Interviewer: An arginine stands out at this site, on a helix beside a glycine-rich loop of the target, cytokinin riboside 5'-monophosphate phosphoribohydrolase from Alphaproteobacteria.

The target sequence is: MKLTSLCVYCGSSMGTAPAIMAAADRFGGLMAASGVELVYGGGGIGVMGALARAVLAEGGKVTGIIPKFLTEVEAGFHEVSELIVTDSMHERKQLMFERSQAFVALPGGIGTVEETIEMLTWAQLGRHSYPIVIANLDGFWTPLIELLDHIIKAGFARSDIRRIYSVVDKVEDIIPRIETAL

The starting minibinder is: RMSPQAAFLEARYEEFKARLRRRRIKLKNEYAVQSDFSFVVGRAAARMGGRPLTADRLREVMEEILDKLARKQ

Predicted starting complex, target first:
Amino acid sequence: MKLTSLCVYCGSSMGTAPAIMAAADRFGGLMAASGVELVYGGGGIGVMGALARAVLAEGGKVTGIIPKFLTEVEAGFHEVSELIVTDSMHERKQLMFERSQAFVALPGGIGTVEETIEMLTWAQLGRHSYPIVIANLDGFWTPLIELLDHIIKAGFARSDIRRIYSVVDKVEDIIPRIETAL
Amino acid sequence: RMSPQAAFLEARYEEFKARLRRRRIKLKNEYAVQSDFSFVVGRAAARMGGRPLTADRLREVMEEILDKLARKQ
């Protein structure tokens, strides 16, 4: 099935490794070339900014969703195709979910982790069955994957939770992996 | 103490701000400057094709973005 709208969770900072920023730029180009709309947090800084600008630079569609209180700090990117300003983080997350067919975690901080875990939790509870991909670029998410395995081994989650998400090592594999699962 | 990678990017960020001032380009605030610089870093790093990011590549992309910003004024 063809992917047309993808939610990407990623960092609002650049991090310390330029390779992560390069991957965001490249993935933005891949999304645009594939006709996949970017749904993201609406920020213009860091991984978020590089990704969104790369999609737009190649003629792709971008919907940003940002709460009012973050518009200055994350540099709400008004040049996106649509910028939705929300009253709360809860509303932001709700709209990002509603607008998307699949979810991807690129490198990011605590907020990215929170968003990823929330989507895993909802899928575990049967609230959705959309593909969830962890983009383990340069091993960035290996600690998270190990934590999930630890939780399963310790008996606090069933092993079938591993079927809820998939892991890729390169941005080039994200869209094909999702389309196989749709 | 700052890592060499962080120090490299900090120096390039200060250079980007200096180039904005020399061209008399005014952006809304510091976050807007950080946003344009984020794109510069991502695009420059992508053009390296896996090789370490260089100051010269960053400067090339800075000038491309600055040219676009200047035309908007």
């Amino acid at each position: 099935m063809k992917l047309t709208s993808l939610c990407v969770y990623c960092g609002s900072s650049m991090g310390t490794a330029p390779a992560i920023m390069a991957a965001a730029d490249r993935f933005g180009g891949l999304m645009a070339a594939s006709g996949v709309e970017l749904v993201y947090g609406g920020g213009g800084i860091g991984v978020m900014g590089a990704l969104a600008r790369a999609v737009l630079a190649e003629g792709g569609k971008v919907t940003g969703i940002i709460p009012k209180f973050l518009t200055e700090v994350e540099a709400g990117f008004h040049e996106v195709s649509e910028l939705i300003v929300t009253d709360s983080m809860h509303e932001r997350k709700q709209l990002m979910f509603e607008r998307s067919q699949a979810f991807v975690a690129l490198p990011g901080g605590i907020g990215t982790v929170e968003e990823t875990i929330e989507m895993l939790t909802w899928a575990q509870l049967g609230r959705h069955s959309y593909p969830i991909v962890i983009a383990n670029l340069d091993g960035f998410w290996t600690p998270l994957i190990e934590l999930l395995d630890h939780i399963i081994k310790a008996g606090f989650a069933r092993s079938d939770i591993r079927r809820i998400y998939s892991v890729v090592d390169k941005v080039e594999d994200i869209i094909p992996r999702i389309e196989t699962a749709l | 103490r700052m890592s060499p990678q962080a120090a490299f990017l900090e120096a390039r960020y200060e250079e980007f701000k200096a180039r904005l001032r020399r061209r008399r380009i005014k952006l809304k605030n510091e976050y807007a400057v950080q946003s344009d610089f984020s794109f510069v870093v991502g695009r420059a790093a992508a053009r390296m094709g896996g090789r370490p990011l260089t100051a010269d590549r960053l400067r090339e992309v800075m000038e491309e973005i600055l040219d676009k910003l200047a035309r908007k004024q």

How do they meet?

Designer: Mainly through the binder's second helix. Its Ser35, Asp36 and Phe39 meet that arginine, the target's Arg53, while its Arg43 pairs with target Asp25. All structures here are modeled, so every effect on binding is a prediction.

Interviewer: Call the best design so far the parent sequence. Does a candidate with Arg19 to Val and Gln34 to Lys gain or lose affinity against it?

Designer: It gains predicted affinity and becomes the parent sequence. Position 19, in the first helix, has no stable target contact either way. Lys34, in the second, rests against target Ile45 as glutamine did. Elsewhere, binder Gln5 reaches target Thr16 and the Ser35 backbone bonds to target Arg53, but a salt bridge to target Glu79 and some packing disappear. The contacts give no clear cause.

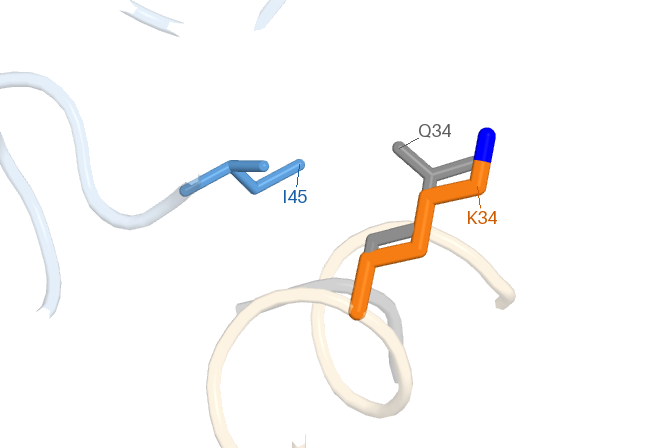
Gln34 to Lys beside target Ile45, with the old side chain gray, the new one orange and target residues blue. The close-ups each come from a single predicted structure, whose polar contacts are dashed; the description keeps to bonds found in a majority of the models.

Interviewer: Will the target be bound less tightly after Ala6 to Ser, Tyr31 to Lys, Val41 to Tyr and Gly42 to Asn?

Designer: Yes, far less tightly in the prediction, with no reliable pose. In the parent sequence, Tyr31 bonds to the target's Gly44 backbone, Val41 packs against its Met14 and Met21, and Gly42 skims its helix around Ala22. Larger residues at 41 and 42 may not fit, though no mutation is isolated.

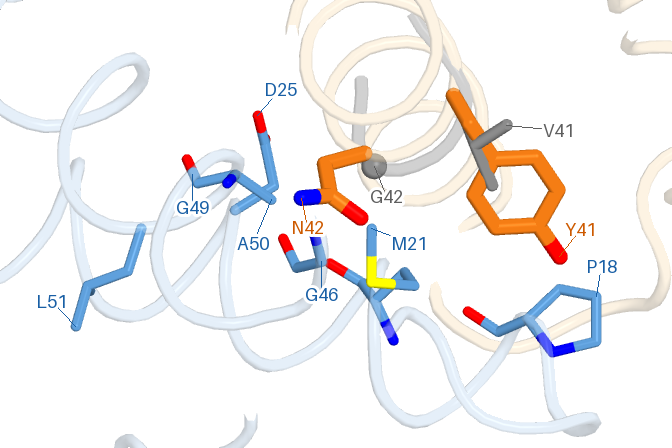
Gly42 to Asn and Val41 to Tyr, laid onto the earlier pose near target Met21, Asp25 and Ala50.

Interviewer: Suppose Arg43 to Asp and Leu53 to Asn are introduced. What happens to binding?

Designer: It would probably weaken sharply, and the model finds no dependable placement. Aspartate replaces the salt-bridge partner of target Asp25 with a like charge. Binder Leu53, in a loop, covers target Pro18, a job polar asparagine suits poorly. Either could be responsible.

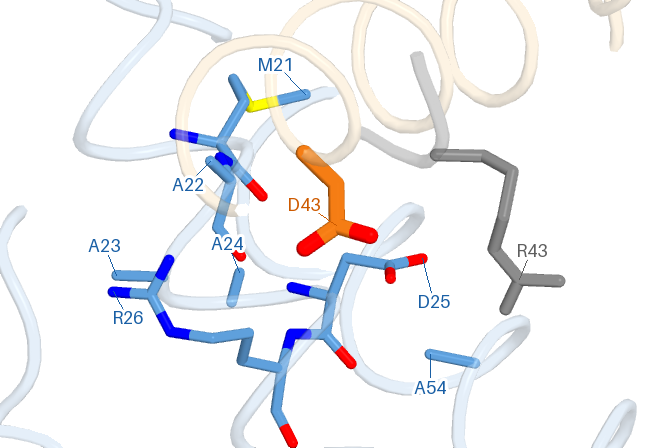
Arg43 to Asp, laid onto the earlier pose near target Asp25 and Arg26.

Interviewer: Is affinity gained or lost with Tyr31 to Asn, Ser35 to Pro, Asp36 to Met and Ser38 to Asp?

Designer: Much is predicted to be lost. Asn31 and Met36 lose steady contact with the target. Pro35 lies against target Gly44 and Ile45 without serine's hydrogen bonds, and proline may distort the second helix. Asp38 keeps the bond to the target's Gly46 backbone, evidently not enough to compensate.

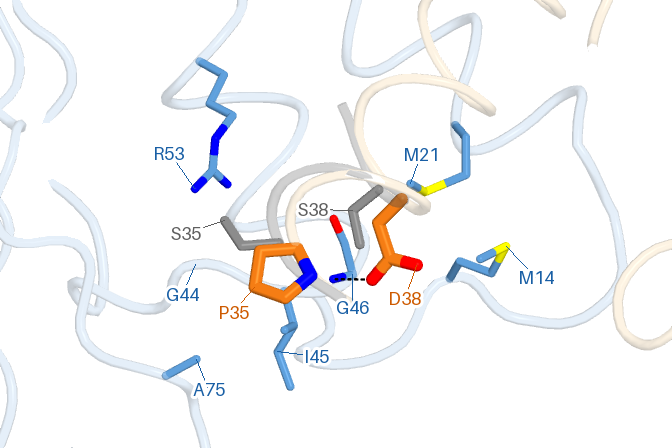
Ser38 to Asp and Ser35 to Pro near target Gly44, Ile45, Gly46 and Arg53.

Interviewer: Do Phe39 to Tyr and Ala46 to Glu loosen the grip?

Designer: No, the modeled grip is about equally tight, so the parent sequence stays. Tyr39 leans on target Arg53 as phenylalanine did. Glu46 keeps alanine's packing against target Ala22 and Asp25 and adds a salt bridge to Arg26. Exposed charge pairs often earn little, because water competes for both partners.

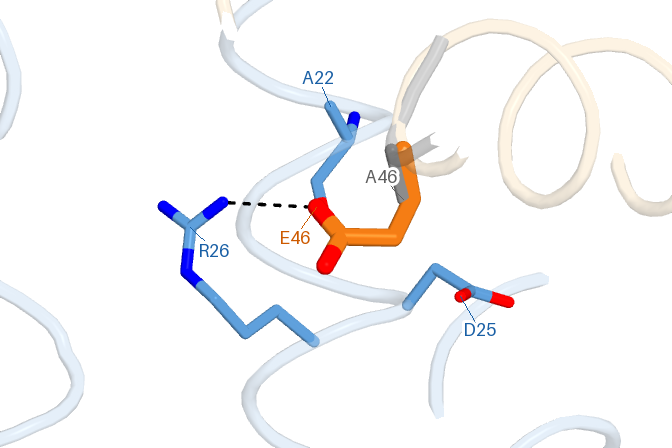
Ala46 to Glu beside target Ala22, Asp25 and Arg26.

Interviewer: What would Gln5 to Met, Ala6 to Gln, Asp36 to Leu and Ser38 to His do?

Designer: Binding would likely improve, and all four mutations enter the parent sequence. In the first helix, Met5 packs against target Pro18, while Gln6 takes over the contact with Thr16. His38 keeps the bond to the target's Gly46 backbone and trades Ile45 packing for Met14. Binder Phe39 also reaches target Ala54. Leu36 gives up the salt bridge to target Arg53, so the new packing may outweigh that loss, but the credit cannot be divided.

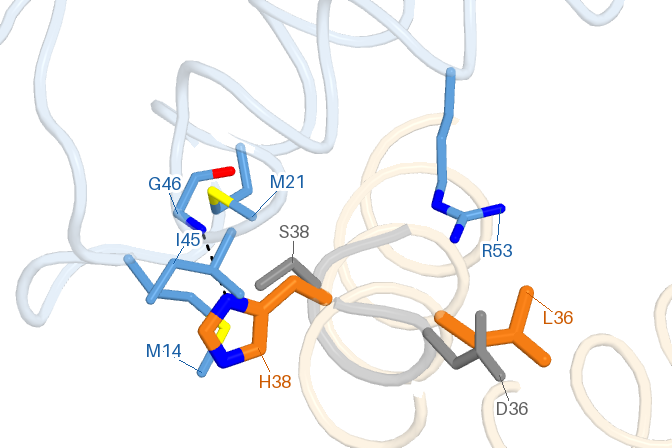
Ser38 to His and Asp36 to Leu near target Met14, Gly46 and Arg53.

Interviewer: Does a candidate with Phe39 to Trp and Val41 to Asn gain or lose affinity?

Designer: It loses heavily in the model. Trp39 retains target Arg53 but loses Ala54, and Asn41 puts a polar amide against the nonpolar target Met14. Binder Tyr31 also lets go of target Gly44 and Ile45, suggesting that the second helix sits differently.

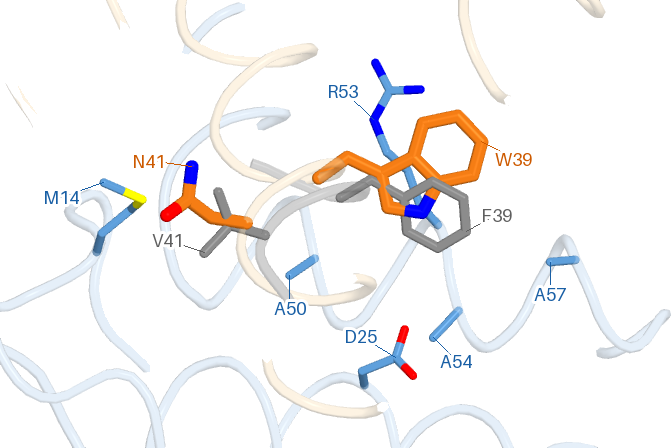
Phe39 to Trp and Val41 to Asn near target Met14, Arg53 and Ala54.

Interviewer: Will binding be looser after Leu9 to Glu and Phe39 to Leu?

Designer: Yes, it is expected to be much looser, with no settled pose. Leu9, in the first helix, only grazes target Met14, but a charge there could disturb the binder's own packing. Leucine at 39 lacks the flat ring that lay against target Arg53 and Ala54. Both explanations remain possible.

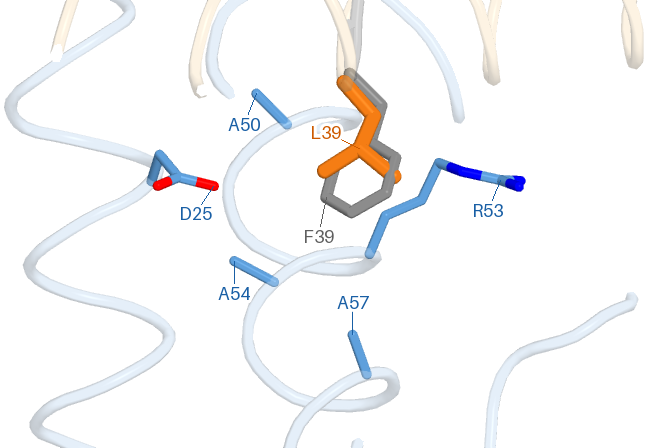
Phe39 to Leu near target Ala50, Arg53 and Ala54.

Interviewer: Suppose the binder takes Met5 to Lys, Tyr31 to Phe, Ser35 to Arg and Leu53 to Ser. What follows?

Designer: Binding would probably fall steeply, and no convincing complex emerges. Met5 and Leu53 both provided nonpolar cover for target Pro18, and both become polar. Ser35 bonded to target Gly44 and Arg53, where arginine could bring crowding and repulsion. Phe31 also lacks tyrosine's hydrogen-bonding hydroxyl.

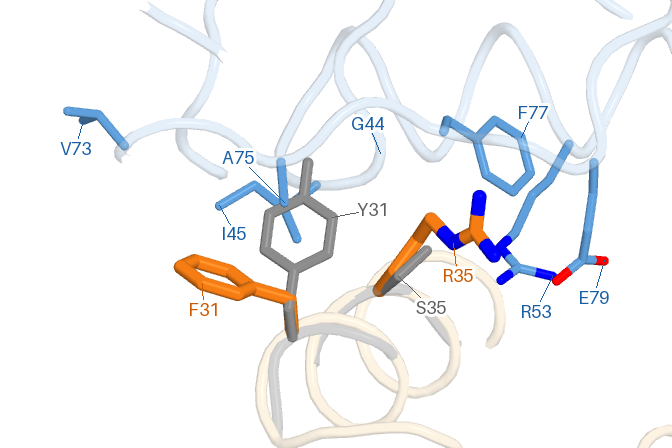
Tyr31 to Phe and Ser35 to Arg, laid onto the earlier pose near target Gly44, Arg53 and Ala75.

Interviewer: Do Arg1 to His and Ala46 to Arg raise or lower affinity?

Designer: Neither; predicted affinity is roughly conserved, and the parent sequence stands. Position 1, at the binder's tip, has no lasting target contact. Arg46 adds packing against target Arg26 and a salt bridge to Asp25. Either charge at 46 thus finds a partner without evident benefit.

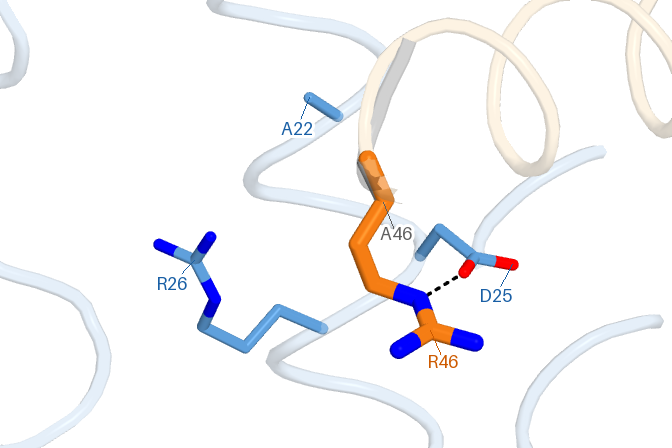
Ala46 to Arg beside target Ala22, Asp25 and Arg26.

Interviewer: Is the target held less tightly with Tyr31 to Phe and Ala46 to Arg?

Designer: No, about as tightly in the model, and neither mutation is kept. Tyr31 bonded to the backbone of target Gly44 and Ala75, whereas Phe31 merely brushes Ile45, Glu74 and Ala75. Arg46 again pairs with target Asp25. Since it appeared neutral before, the hydroxyl at 31 looks dispensable.

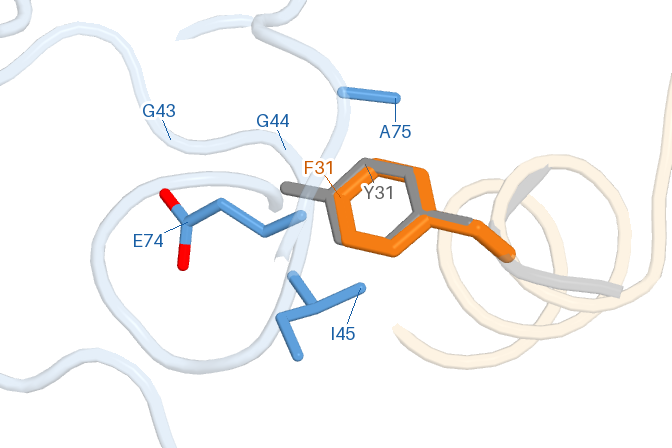
Tyr31 to Phe near target Gly44, Ile45, Glu74 and Ala75.

Interviewer: What would happen with Ala32 to Gln, Phe39 to Tyr, Arg43 to Asp and Ala45 to Leu?

Designer: Binding would likely be far weaker, with the pose left uncertain. Ala32 had no regular target contact, and Tyr39 was tolerated earlier. Suspicion falls on Asp43, again facing target Asp25, and on Leu45, which may overfill the space alanine occupied against target Pro18 and Ala22.

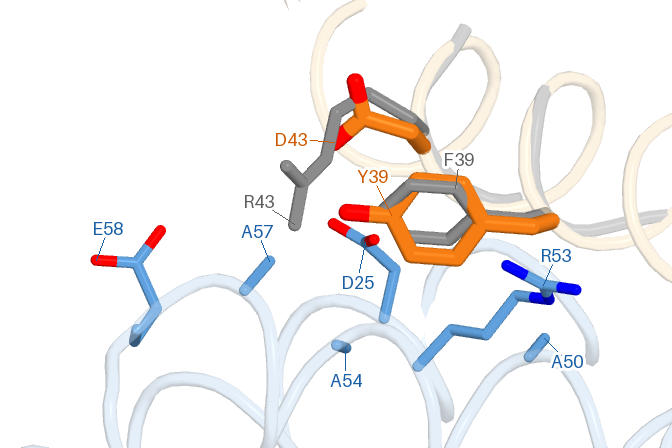
Phe39 to Tyr and Arg43 to Asp, laid onto the earlier pose near target Asp25 and Arg53.

Interviewer: Is there a gain or a loss from Leu36 to Glu, Phe39 to Tyr, Arg43 to Phe and Ala45 to Phe?

Designer: A large predicted loss, without a trustworthy pose. Glu36 could in principle pair with target Arg53, which leucine scarcely touched. However, Phe43 cannot form the salt bridge to target Asp25, and Phe45 is bulkier still than leucine. Changes at 43 and 45 again come together, so their effects are inseparable.

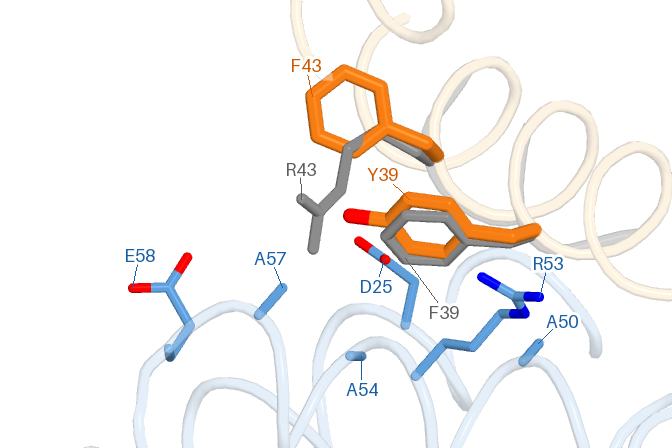
Phe39 to Tyr and Arg43 to Phe near target Asp25, Arg53 and Ala57.

Interviewer: Will Met5 to Gln and Ala46 to Ser leave the target less tightly bound?

Designer: No, computed binding is about level, so the parent sequence remains. Gln5 only skims target Pro18, where methionine packed, while Ser46 adds a hydrogen bond to target Asp25. Both positions seem forgiving, although small effects could cancel.

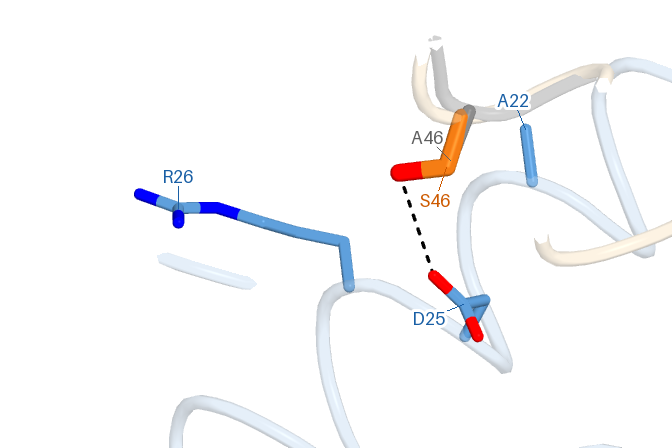
Ala46 to Ser beside target Ala22, Asp25 and Arg26.

Interviewer: Suppose Leu9 to Phe, Ser35 to Arg, Phe37 to Asn and His38 to Asn go in. How does binding respond?

Designer: It would probably drop greatly, and no pose is well supported. Leu9 and Phe37 lay lightly against target Met14, while His38 packed against it and bonded to Gly46. The asparagines may strip that cover, and arginine again displaces the small hydrogen-bonding serine at 35.

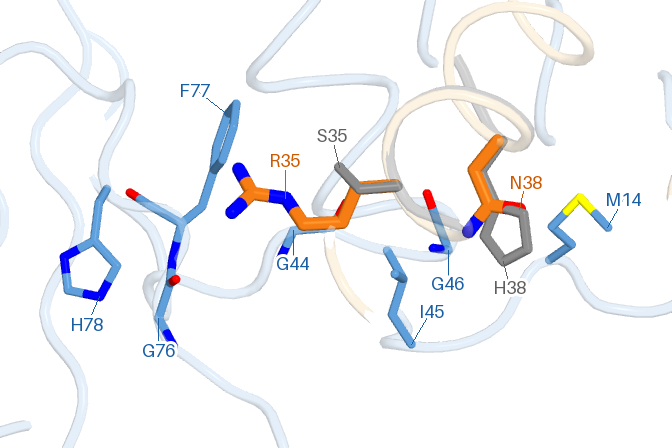
His38 to Asn and Ser35 to Arg, laid onto the earlier pose near target Met14, Gly44 and Gly46.

Interviewer: Does affinity rise or fall with Leu9 to His, Ser35 to Tyr, Leu36 to Ile and Phe39 to Leu?

Designer: It is predicted to fall a long way, with no credible placement. Tyrosine may be too large for serine's niche between target Gly44 and Arg53, and Leu39 again removes the ring. Positions 9 and 36 touched the target only lightly, but their mutations cannot be cleared.

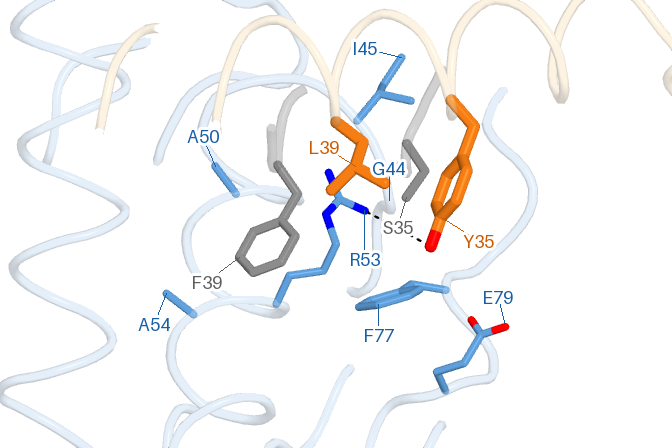
Ser35 to Tyr and Phe39 to Leu near target Gly44, Arg53 and Ala54.

Interviewer: Which design comes out best overall?

Designer: The one carrying Met5, Gln6, Val19, Lys34, Leu36 and His38. It is predicted to bind better than the start, with a confidently modeled interface.

Its sequence is: RMSPMQAFLEARYEEFKAVLRRRRIKLKNEYAVKSLFHFVVGRAAARMGGRPLTADRLREVMEEILDKLARKQ

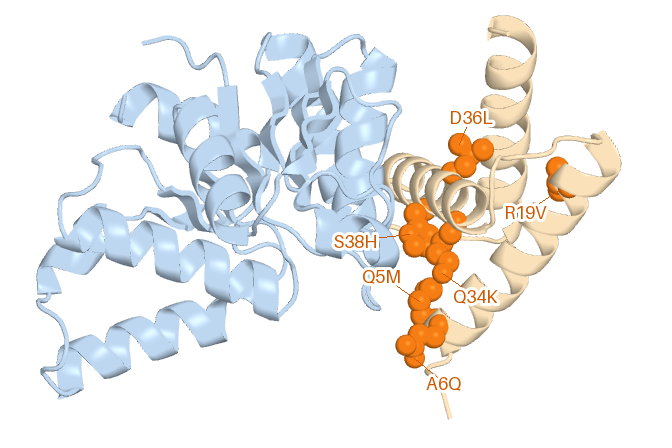
The final complex, with the target pale blue, the binder pale orange and side chains that differ from the start as orange spheres.

Interviewer: What does this target want from a binder?

Designer: The predictions favor a helix with a small hydrogen-bonding serine at 35 for target Gly44 and Arg53, phenylalanine or tyrosine at 39 against Arg53, and arginine at 43 opposite Asp25. They favor an aromatic ring at 31, histidine at 38 and valine at 41 near target Met14, and alanine at 45 with leucine at 53 over target Pro18. Position 46 accepts varied side chains without clear gain.

Since mutations came in groups, the warnings are inferences. The models argue against bulk or proline at 35, leucine or tryptophan at 39, losing the positive charge at 43, enlarging 42 or 45, and polar replacements at 41 or 53.